# Substitutions in a minibinder against a Halobacteriales SRPBCC family protein

Target, an SRPBCC family protein from Halobacteriales (possibly one domain of it): MASLPRIERTPDGRRLVVDRVVGADADTVWRTLTDTEQWPEWGPSVTAVRSRHRYVEPGARGEVQVAGGPWIPFEVETCGNYRWTWRVAEIPATGHAVTPLGEDRSRVAFEIPLLAGGYAVVCHRALDRIASIAENDELSTE

Starting minibinder, 66 residues: QRLSPEERRAFRRFRRFFLDDVEEFERRFAGEDDEDLRLVRRFVREFLRRLDEGDPDFVRIAMALV

The two are predicted to dock like this:
């Protein structure tokens, strides 16, 4: 279940954080967040991705197609310790973080720049999609 | 730089999806009265106002920031 949005301190300063608990371990959720092939499934505005790196890593670059229209360049800034950040059109965009809660549960969070705080509603929807993907992936590895 | 026909169609889709997300968000948090939630609602109203002003550069960037 998603929690209420909260302003919290992150390594990049204060951000609006939206999160939820996911019934999958942290590595499974992390894979869902970092696998660029899955971005169109959970990122509602992202309809396609072009990248030489399937999985996010520091300095990874590419383009995202938004809403079936323009292709916008991105660069991953930080990626490690279950957290990654990026710039889109050279503007700092969302942060993405996973916190392990045990062997079969995790907390997934978006960290939203305050000037883009209206994105909380988009990220709220994305959290549910991420949970669905990750929970299905964990079941399929039986 | 004017939005191309393809960009205008993408913008209409994005705006429709964004409004659907607003509606779902408001349904999920109906009855909650919290300082941070009030701030989110203000940001959403300001975001929609900026989109409706129609500046092409803002619209392109706004579609990408998830």
């Amino acid at each position: 279940m998603a929690s209420l949005p909260r302003i919290e301190r992150t390594p990049d300063g204060r951000r609006l954080v939206v999160d939820r608990v996911v019934g999958a371990d942290a590595d499974t959720v992390w894979r869902t967040l970092t696998d660029t092939e899955q971005w169109p499934e959970w990122g509602p505005s992202v309809t396609a991705v072009r990248s030489r790196h399937r999985y996010v890593e520091p300095g990874a670059r590419g383009e995202v197609q938004v809403a079936g229209g323009p292709w916008i360049p991105f660069e991953v800034e930080t990626c490690g310790n279950y957290r990654w950040t990026w710039r889109v059109a050279e503007i700092p965009a969302t942060g993405h973080a996973v916190t392990p809660l045990g062997e079969d549960r995790s907390r997934v969070a978006f960290e939203i720049p305050l000037l883009a705080g209206g994105y909380a509603v988009v990220c709220h929807r994305a959290l549910d999609r991420i949970a669905s993907i990750a929970e299905n992936d964990e079941l399929s590895t039986e | 730089q004017r939005l191309s026909p393809e960009e205008r169609r993408a913008f209409r889709r994005f705006r429709r999806f964004f409004l659907d997300d607003v509606e779902e968000f408001e349904r999920r948090f109906a009855g909650e009265d919290d300082e941070d939630l009030r701030l989110v609602r203000r940001f959403v109203r300001e975001f929609l106002r900026r989109l409706d002003e129609g500046d092409p550069d803002f619209v392109r960037i706004a579609m990408a920031l998830v």

The site centered on the target helix running from Gly117 to Asp128. The binder's first two helices lay against it, with Phe18 and Phe25 meeting target Val121, and Asp21 and Arg28 forming salt bridges to target Arg125 and Asp128. On one flank were the target's N-terminal residues and Leu16. On the other, the binder's first helix reached target Ser45 and Ala67, while its third helix and tail met target Ile72, Ile91, Thr94 and Tyr119.

Nothing here was measured; structures and binding outcomes are all computational predictions. Each variant was built on the best design so far, called the parent, and compared with it.

## 1. Positions 13, 20, 32 and 43

The binder with arginine 13 to methionine, aspartate 20 to valine, glutamate 32 to arginine and phenylalanine 43 to methionine was predicted to underperform the parent. Met43 added a contact with target Leu16, but Met13 lost arginine's hydrogen bond to the target Ala67 backbone, and Arg32 only grazed target Leu4. Those losses may have outweighed the gain. The starting design remained the parent.

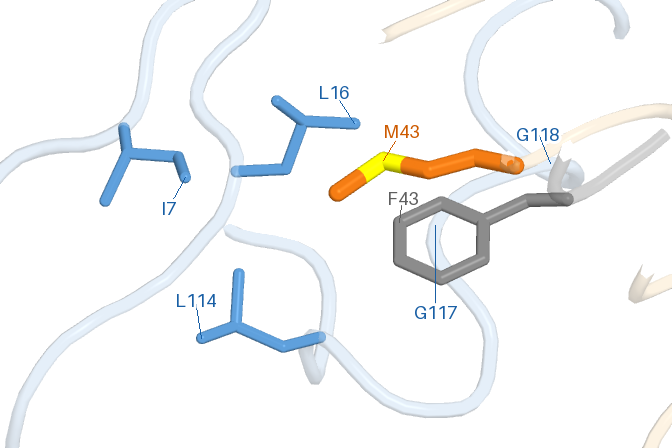
Phenylalanine 43 to methionine, with the old side chain gray, the new one orange and target residues, including Leu16 and Gly117, blue. These views use one predicted model apiece and draw its polar contacts as dashes; some don't hold up in repeat predictions, and the text doesn't count them.

## 2. Positions 21, 63, 64 and 66

Next came aspartate 21 to glutamate, methionine 63 to lysine, alanine 64 to valine and valine 66 to alanine, and predicted binding worsened greatly. Glu21 kept the salt bridge, but Lys63 lost methionine's contacts with target Val66 and Pro70. The binder's last residue also gave up its backbone hydrogen bonds to target Trp86 and Thr94. The pose shifted, suggesting that the C-terminal end had served as an anchor.

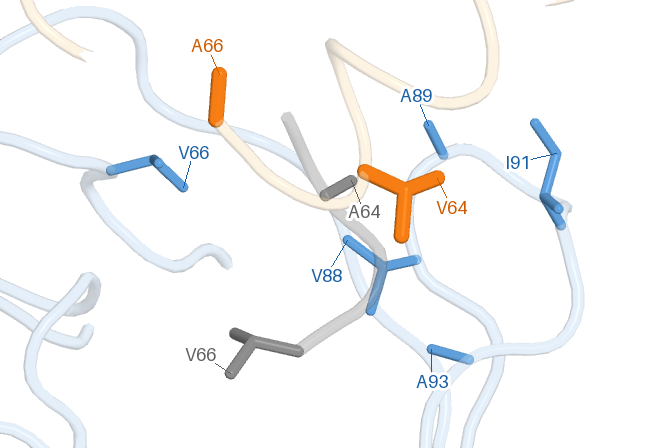
Valine 66 to alanine and alanine 64 to valine near target Val66, Val88 and Ile91, with the old binder laid onto the new pose.

## 3. Positions 43, 44, 61 and 66

The variant combining phenylalanine 43 to methionine, valine 44 to isoleucine, isoleucine 61 to valine and valine 66 to asparagine gained a great deal of predicted affinity. Ile44 met target Val121 where valine had met Gly118, while Met43 and Val61 kept their predecessors' partners. Asn66 lay against target Gly43 and made backbone hydrogen bonds to Thr94, His96 and Tyr119.

Better helix packing and a better-fastened tail were both plausible causes, but no substitution was isolated. All four were carried forward in the new parent.

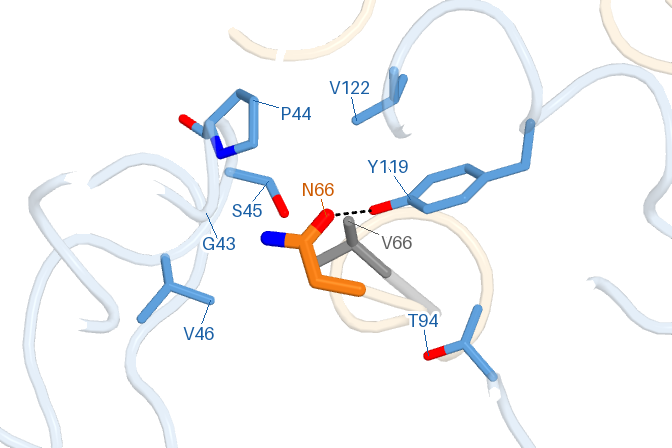
Valine 66 to asparagine among target Gly43, Thr94 and Tyr119.

## 4. Position 40

The binder with valine 40 to leucine was expected to bind less avidly than the parent. Valine had touched both Pro5 and Leu16 of the target, whereas leucine kept only Pro5. Binder Val22 and Phe25 also lost contacts, so the longer side chain probably disturbed the fit of the neighboring helix.

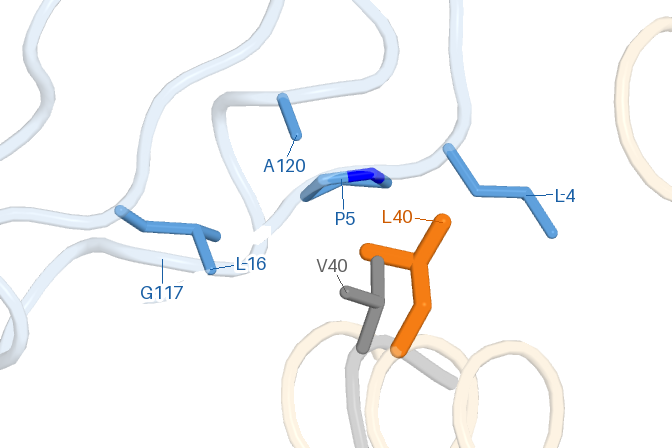
Valine 40 to leucine beside target Pro5, Leu16 and Ala120.

## 5. Positions 14, 24, 25 and 64

With phenylalanine 14 to tyrosine, glutamate 24 to glutamine, phenylalanine 25 to methionine and alanine 64 to tyrosine, the binder fell far short of the parent in the predictions. Gln24 gained a hydrogen bond to target Arg125, but Tyr14 lost target Ser45 and Met25 lost target Pro5. Tyr64 reached more of the target than alanine had, yet binder Asn66 let go of target Gly43 and His96. The bulky ring may have displaced the tail.

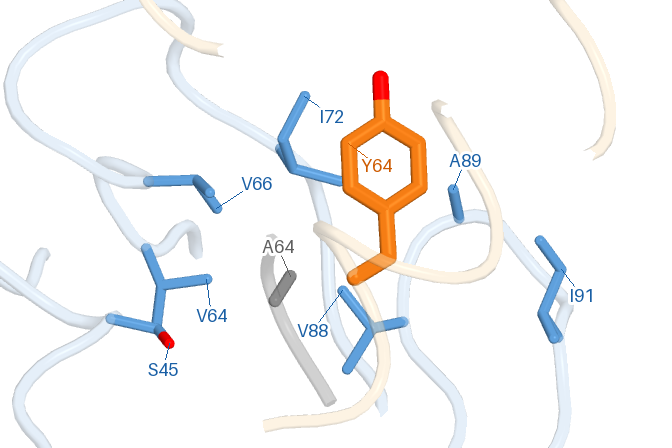
Alanine 64 to tyrosine near target Val66, Ile72, Val88 and Ala89.

## 6. Positions 17, 18, 28 and 65

Here the substitutions were phenylalanine 17 to tryptophan, phenylalanine 18 to asparagine, arginine 28 to histidine and leucine 65 to isoleucine, and computed binding worsened sharply. Phe18 had covered target Gly118, Val121 and Val122, a nonpolar patch that the small, polar asparagine hardly reached. Ile65 lacked leucine's backbone hydrogen bond to target Thr94. Either loss could have outweighed the new contacts made by Trp17 and His28.

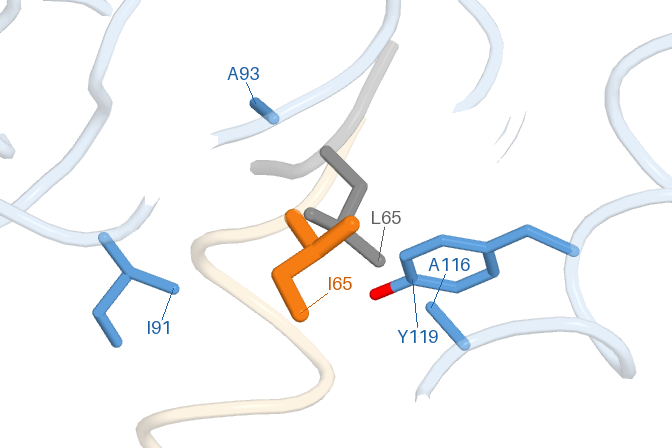
Leucine 65 to isoleucine among target Ile91, Ala93, Ala116 and Tyr119.

## 7. Positions 22, 44, 63 and 64

The variant with valine 22 to arginine, isoleucine 44 to valine, methionine 63 to glutamine and alanine 64 to proline lost much of its predicted affinity. It could not be placed reliably, so its contacts were unknown. In the parent, Val22 and Ile44 both touched target Val121. A charge there, or a proline in the third helix, could have been disruptive.

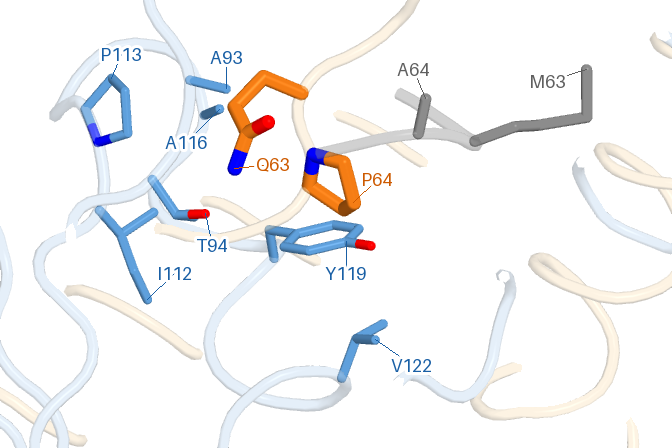
Methionine 63 to glutamine and alanine 64 to proline, laid onto the parent's pose, with target Ala93, Thr94 and Tyr119.

## 8. Position 40

With valine 40 to lysine, the binder was expected to bind far less avidly. Lysine left target Pro5 and Leu16 for Leu4 and Val121, and binder Phe14 and Phe18 lost target Tyr119 and Val121, respectively. Together with the leucine result, this suggested a snug nonpolar spot that tolerated extra length poorly, especially with a charge attached.

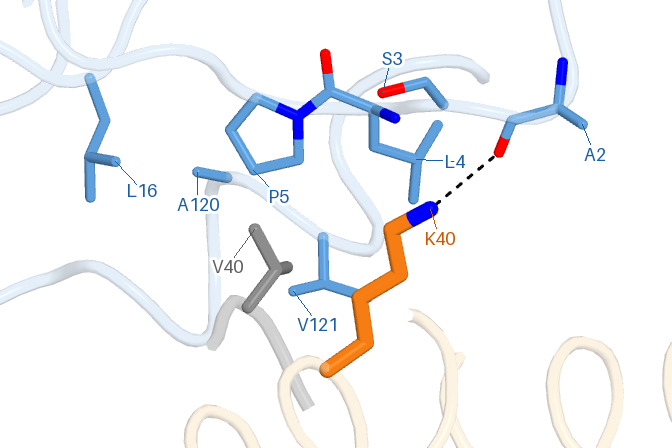
Valine 40 to lysine near target Leu4, Pro5, Leu16 and Val121.

## 9. Positions 14, 17, 18 and 63

The binder with phenylalanine 14 to asparagine, phenylalanine 17 to methionine, phenylalanine 18 to serine and methionine 63 to tyrosine was predicted to underperform the parent badly. No trustworthy complex emerged. The three rings had covered target Pro44, Ser45 and much of the central helix, so lost hydrophobic burial was a likely cause, though Tyr63 may have contributed.

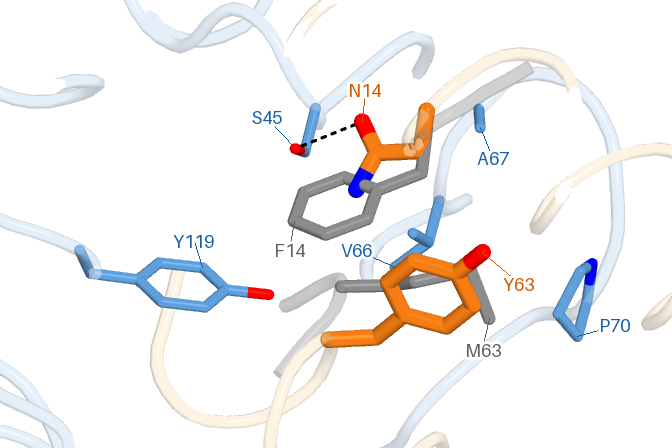
Phenylalanine 14 to asparagine and methionine 63 to tyrosine, with target Ser45, Val66 and Tyr119.

## 10. Position 43

The lone substitution was methionine 43 to leucine, and predicted binding worsened. Both side chains rested on target Gly117, and elsewhere contacts were gained as well as lost, so they did not explain the result. Flexible, unbranched methionine may simply have fitted better against the glycine.

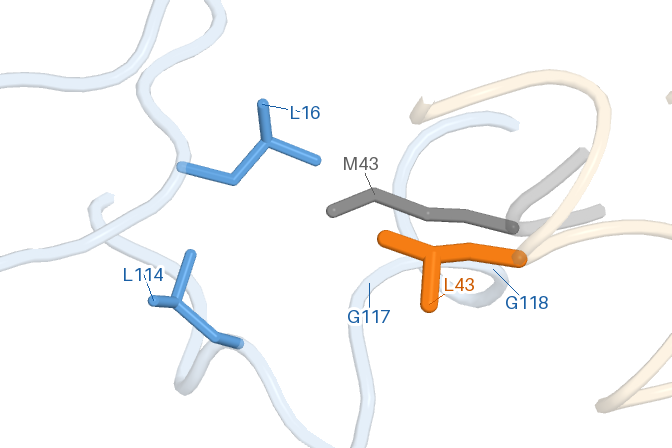
Methionine 43 to leucine beside target Leu16, Leu114 and Gly117.

## 11. Positions 10, 13, 14 and 63

The variant carrying alanine 10 to lysine, arginine 13 to glutamine, phenylalanine 14 to leucine and methionine 63 to glycine suffered a large loss of computed affinity. Its placement was uncertain. In the parent, Ala10 and Arg13 met target Ala67, while Phe14 and Met63 met target Ser45, so the substitutions probably undermined neighboring supports together.

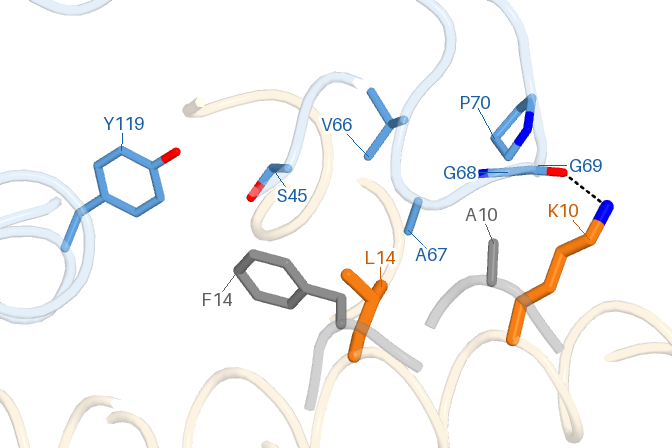
Alanine 10 to lysine and phenylalanine 14 to leucine, with target Ser45, Ala67 and Tyr119.

## 12. Positions 36, 39, 50 and 64

The binder with aspartate 36 to glutamate, leucine 39 to methionine, arginine 50 to asparagine and alanine 64 to leucine was expected to bind much less avidly than the parent. Locally it looked attractive: Glu36 gained a salt bridge to target Arg6, and Leu64 added target Ala89. However, binder Glu7, Arg28 and Phe47 lost target Pro70, Met1 and Ala116, respectively, hinting at poorer seating overall.

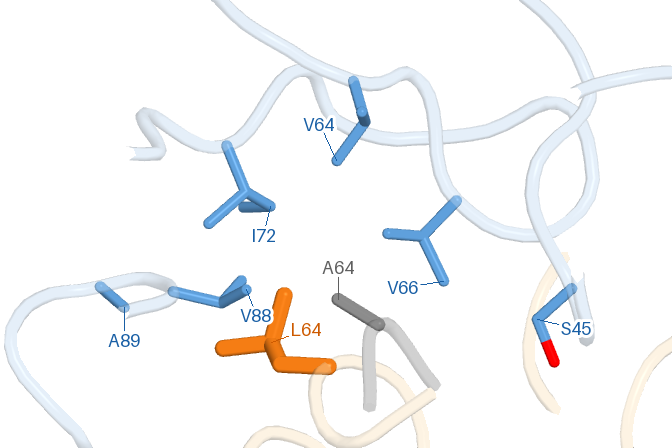
Alanine 64 to leucine against target Ile72, Val88 and Ala89.

## 13. Positions 16, 40, 43 and 66

With arginine 16 to aspartate, valine 40 to leucine, methionine 43 to phenylalanine and asparagine 66 to valine, the binder trailed far behind the parent in modeled binding. Leu40, already unfavorable alone, again lost target Leu16. Phe43 broadened its contacts, while binder Val66 kept backbone hydrogen bonds to target Thr94 and His96 but not Tyr119. Binder position 16 stayed off the interface. The cost of each substitution could not be separated.

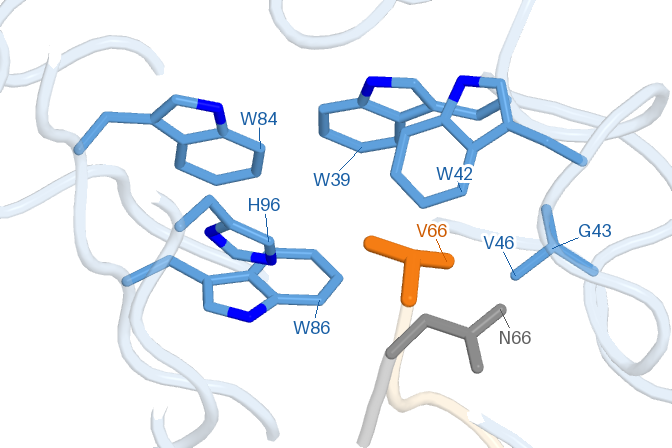
Asparagine 66 to valine among target Trp42, Val46, Trp86 and His96.

## 14. Position 10

This time the change was alanine 10 to threonine, and predicted binding worsened greatly. Alanine had sat against target Ala67, and with threonine no dependable binding arrangement was found. A beta-branched side chain may have crowded this close approach or weakened the binder's helix.

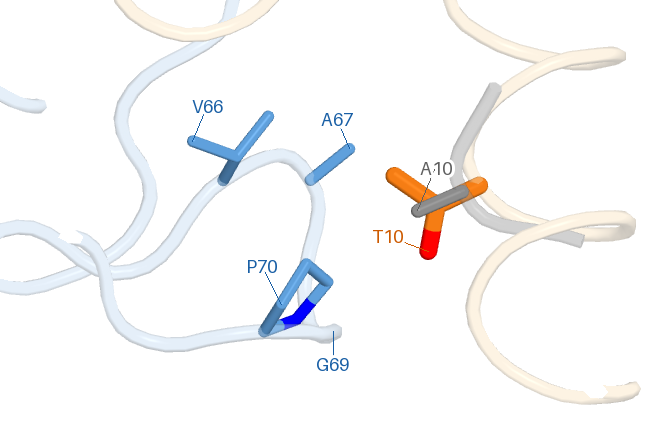
Alanine 10 to threonine, with target Ala67, Gly69 and Pro70.

## 15. Position 21

The aspartate 21 to tyrosine variant lost predicted affinity. Tyrosine kept contact with target Val121 and Arg125 and added Pro44 and Val122, but could not form the salt bridge to Arg125. The charge pair was apparently worth more than the added surface.

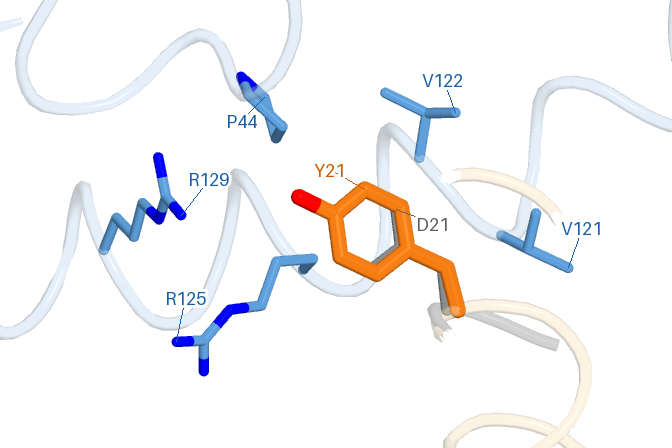
Aspartate 21 to tyrosine near target Pro44, Val121, Val122 and Arg125.

## 16. Position 50

The binder with arginine 50 to proline was expected to bind far less avidly. Arginine had only brushed target Leu115, so little direct contact was at stake. Proline lacks the backbone amide hydrogen that helices rely on and probably distorted the second helix, consistent with nearby Phe47 losing target Ala116.

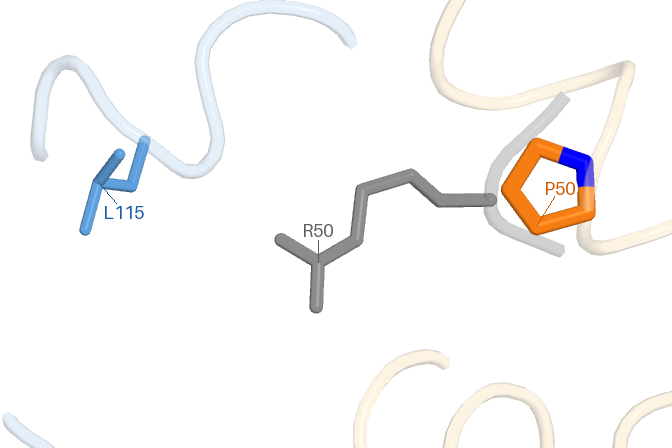
Arginine 50 to proline near target Leu115.

## 17. Position 6

The binder with glutamate 6 to phenylalanine roughly matched the parent in predicted binding. Either residue touched only target Gly69, suggesting an edge position with little for a ring to bury itself against. The substitution was not carried forward.

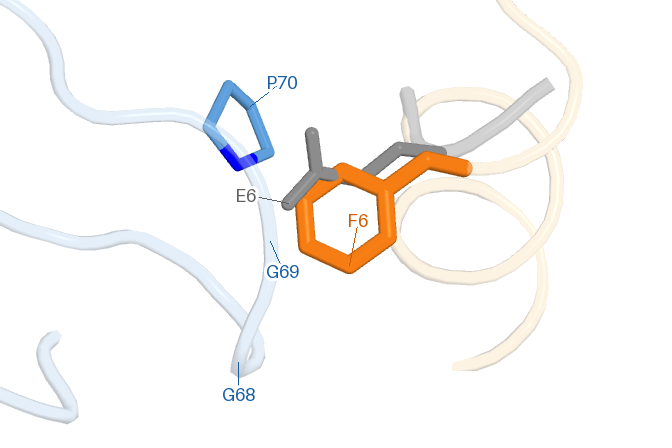
Glutamate 6 to phenylalanine beside target Gly68, Gly69 and Pro70.

## 18. Position 17

The substitution here was phenylalanine 17 to glutamine, and predicted binding improved. The ring had rested on target Pro44 and Ser45, whereas glutamine lay against target Arg125. Binder Met43 also picked up target Leu16. A polar amide may have suited the arginine's surroundings, although no hydrogen bond between them was seen. This variant became the parent.

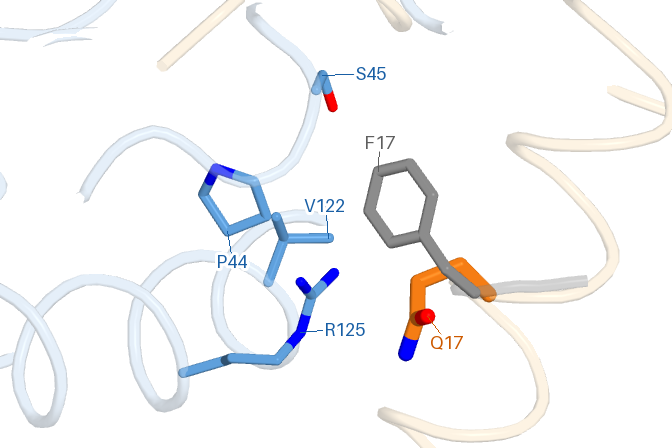
Phenylalanine 17 to glutamine among target Pro44, Ser45 and Arg125.

## 19. Positions 10, 44, 62 and 63

The variant with alanine 10 to isoleucine, isoleucine 44 to tyrosine, alanine 62 to isoleucine and methionine 63 to isoleucine lost a great deal of predicted affinity. Ile10 and Tyr44 kept the same target partners, but Ile63 lost the backbone hydrogen bond to target Ser45. Binder Glu6, Glu7 and Phe14 also shed contacts. As with threonine, branching at position 10 may have unsettled the first helix, though it was not isolated here.

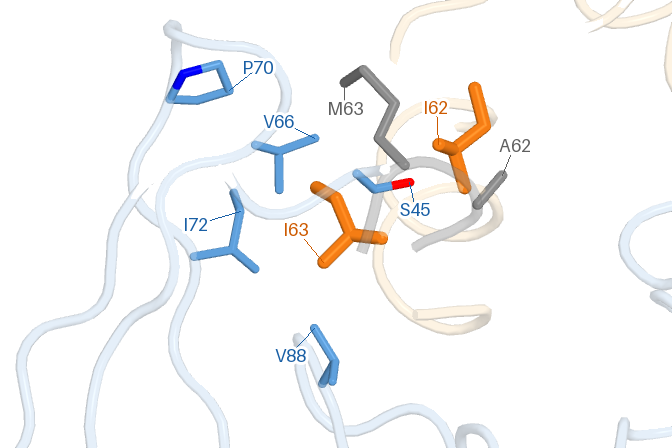
Methionine 63 to isoleucine and alanine 62 to isoleucine near target Ser45, Val66, Ile72 and Val88.

## What this target wants from a binder

The best design was variant 18, predicted to bind far better than the start. It carried phenylalanine 17 to glutamine, phenylalanine 43 to methionine, valine 44 to isoleucine, isoleucine 61 to valine and valine 66 to asparagine.

Final sequence: QRLSPEERRAFRRFRRQFLDDVEEFERRFAGEDDEDLRLVRRMIREFLRRLDEGDPDFVRVAMALN

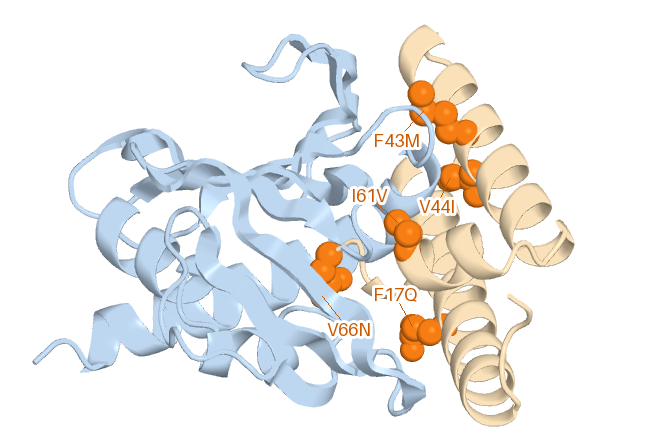
The whole final complex, with the target pale blue, the binder pale orange and side chains that differ from the start as orange spheres.

The predictions favored a hydrophobic face over the target's central helix, supplied by binder Phe14, Phe18, Val22, Phe25, Ile44 and Phe47, and bordered by salt bridges from Asp21 and Arg28. At the binder's C-terminal end, Met63, Leu65 and Asn66 added backbone hydrogen bonds to target Ser45, Trp86, Thr94, His96 and Tyr119.

Single substitutions gave the clearest preferences: a small alanine at binder position 10, polar glutamine over phenylalanine at 17, an acid at 21, compact valine at 40 and methionine over leucine at 43. Position 6 accepted either glutamate or phenylalanine.

The predictions disfavored proline within the second helix and longer or charged residues at 40. Replacing binder Phe14, Phe18, Met63 or Ala64 also went badly every time, though always alongside other changes. Larger side chains often touched more of the target in variants predicted to bind less well, so added contact was a poor reason to risk the existing fit.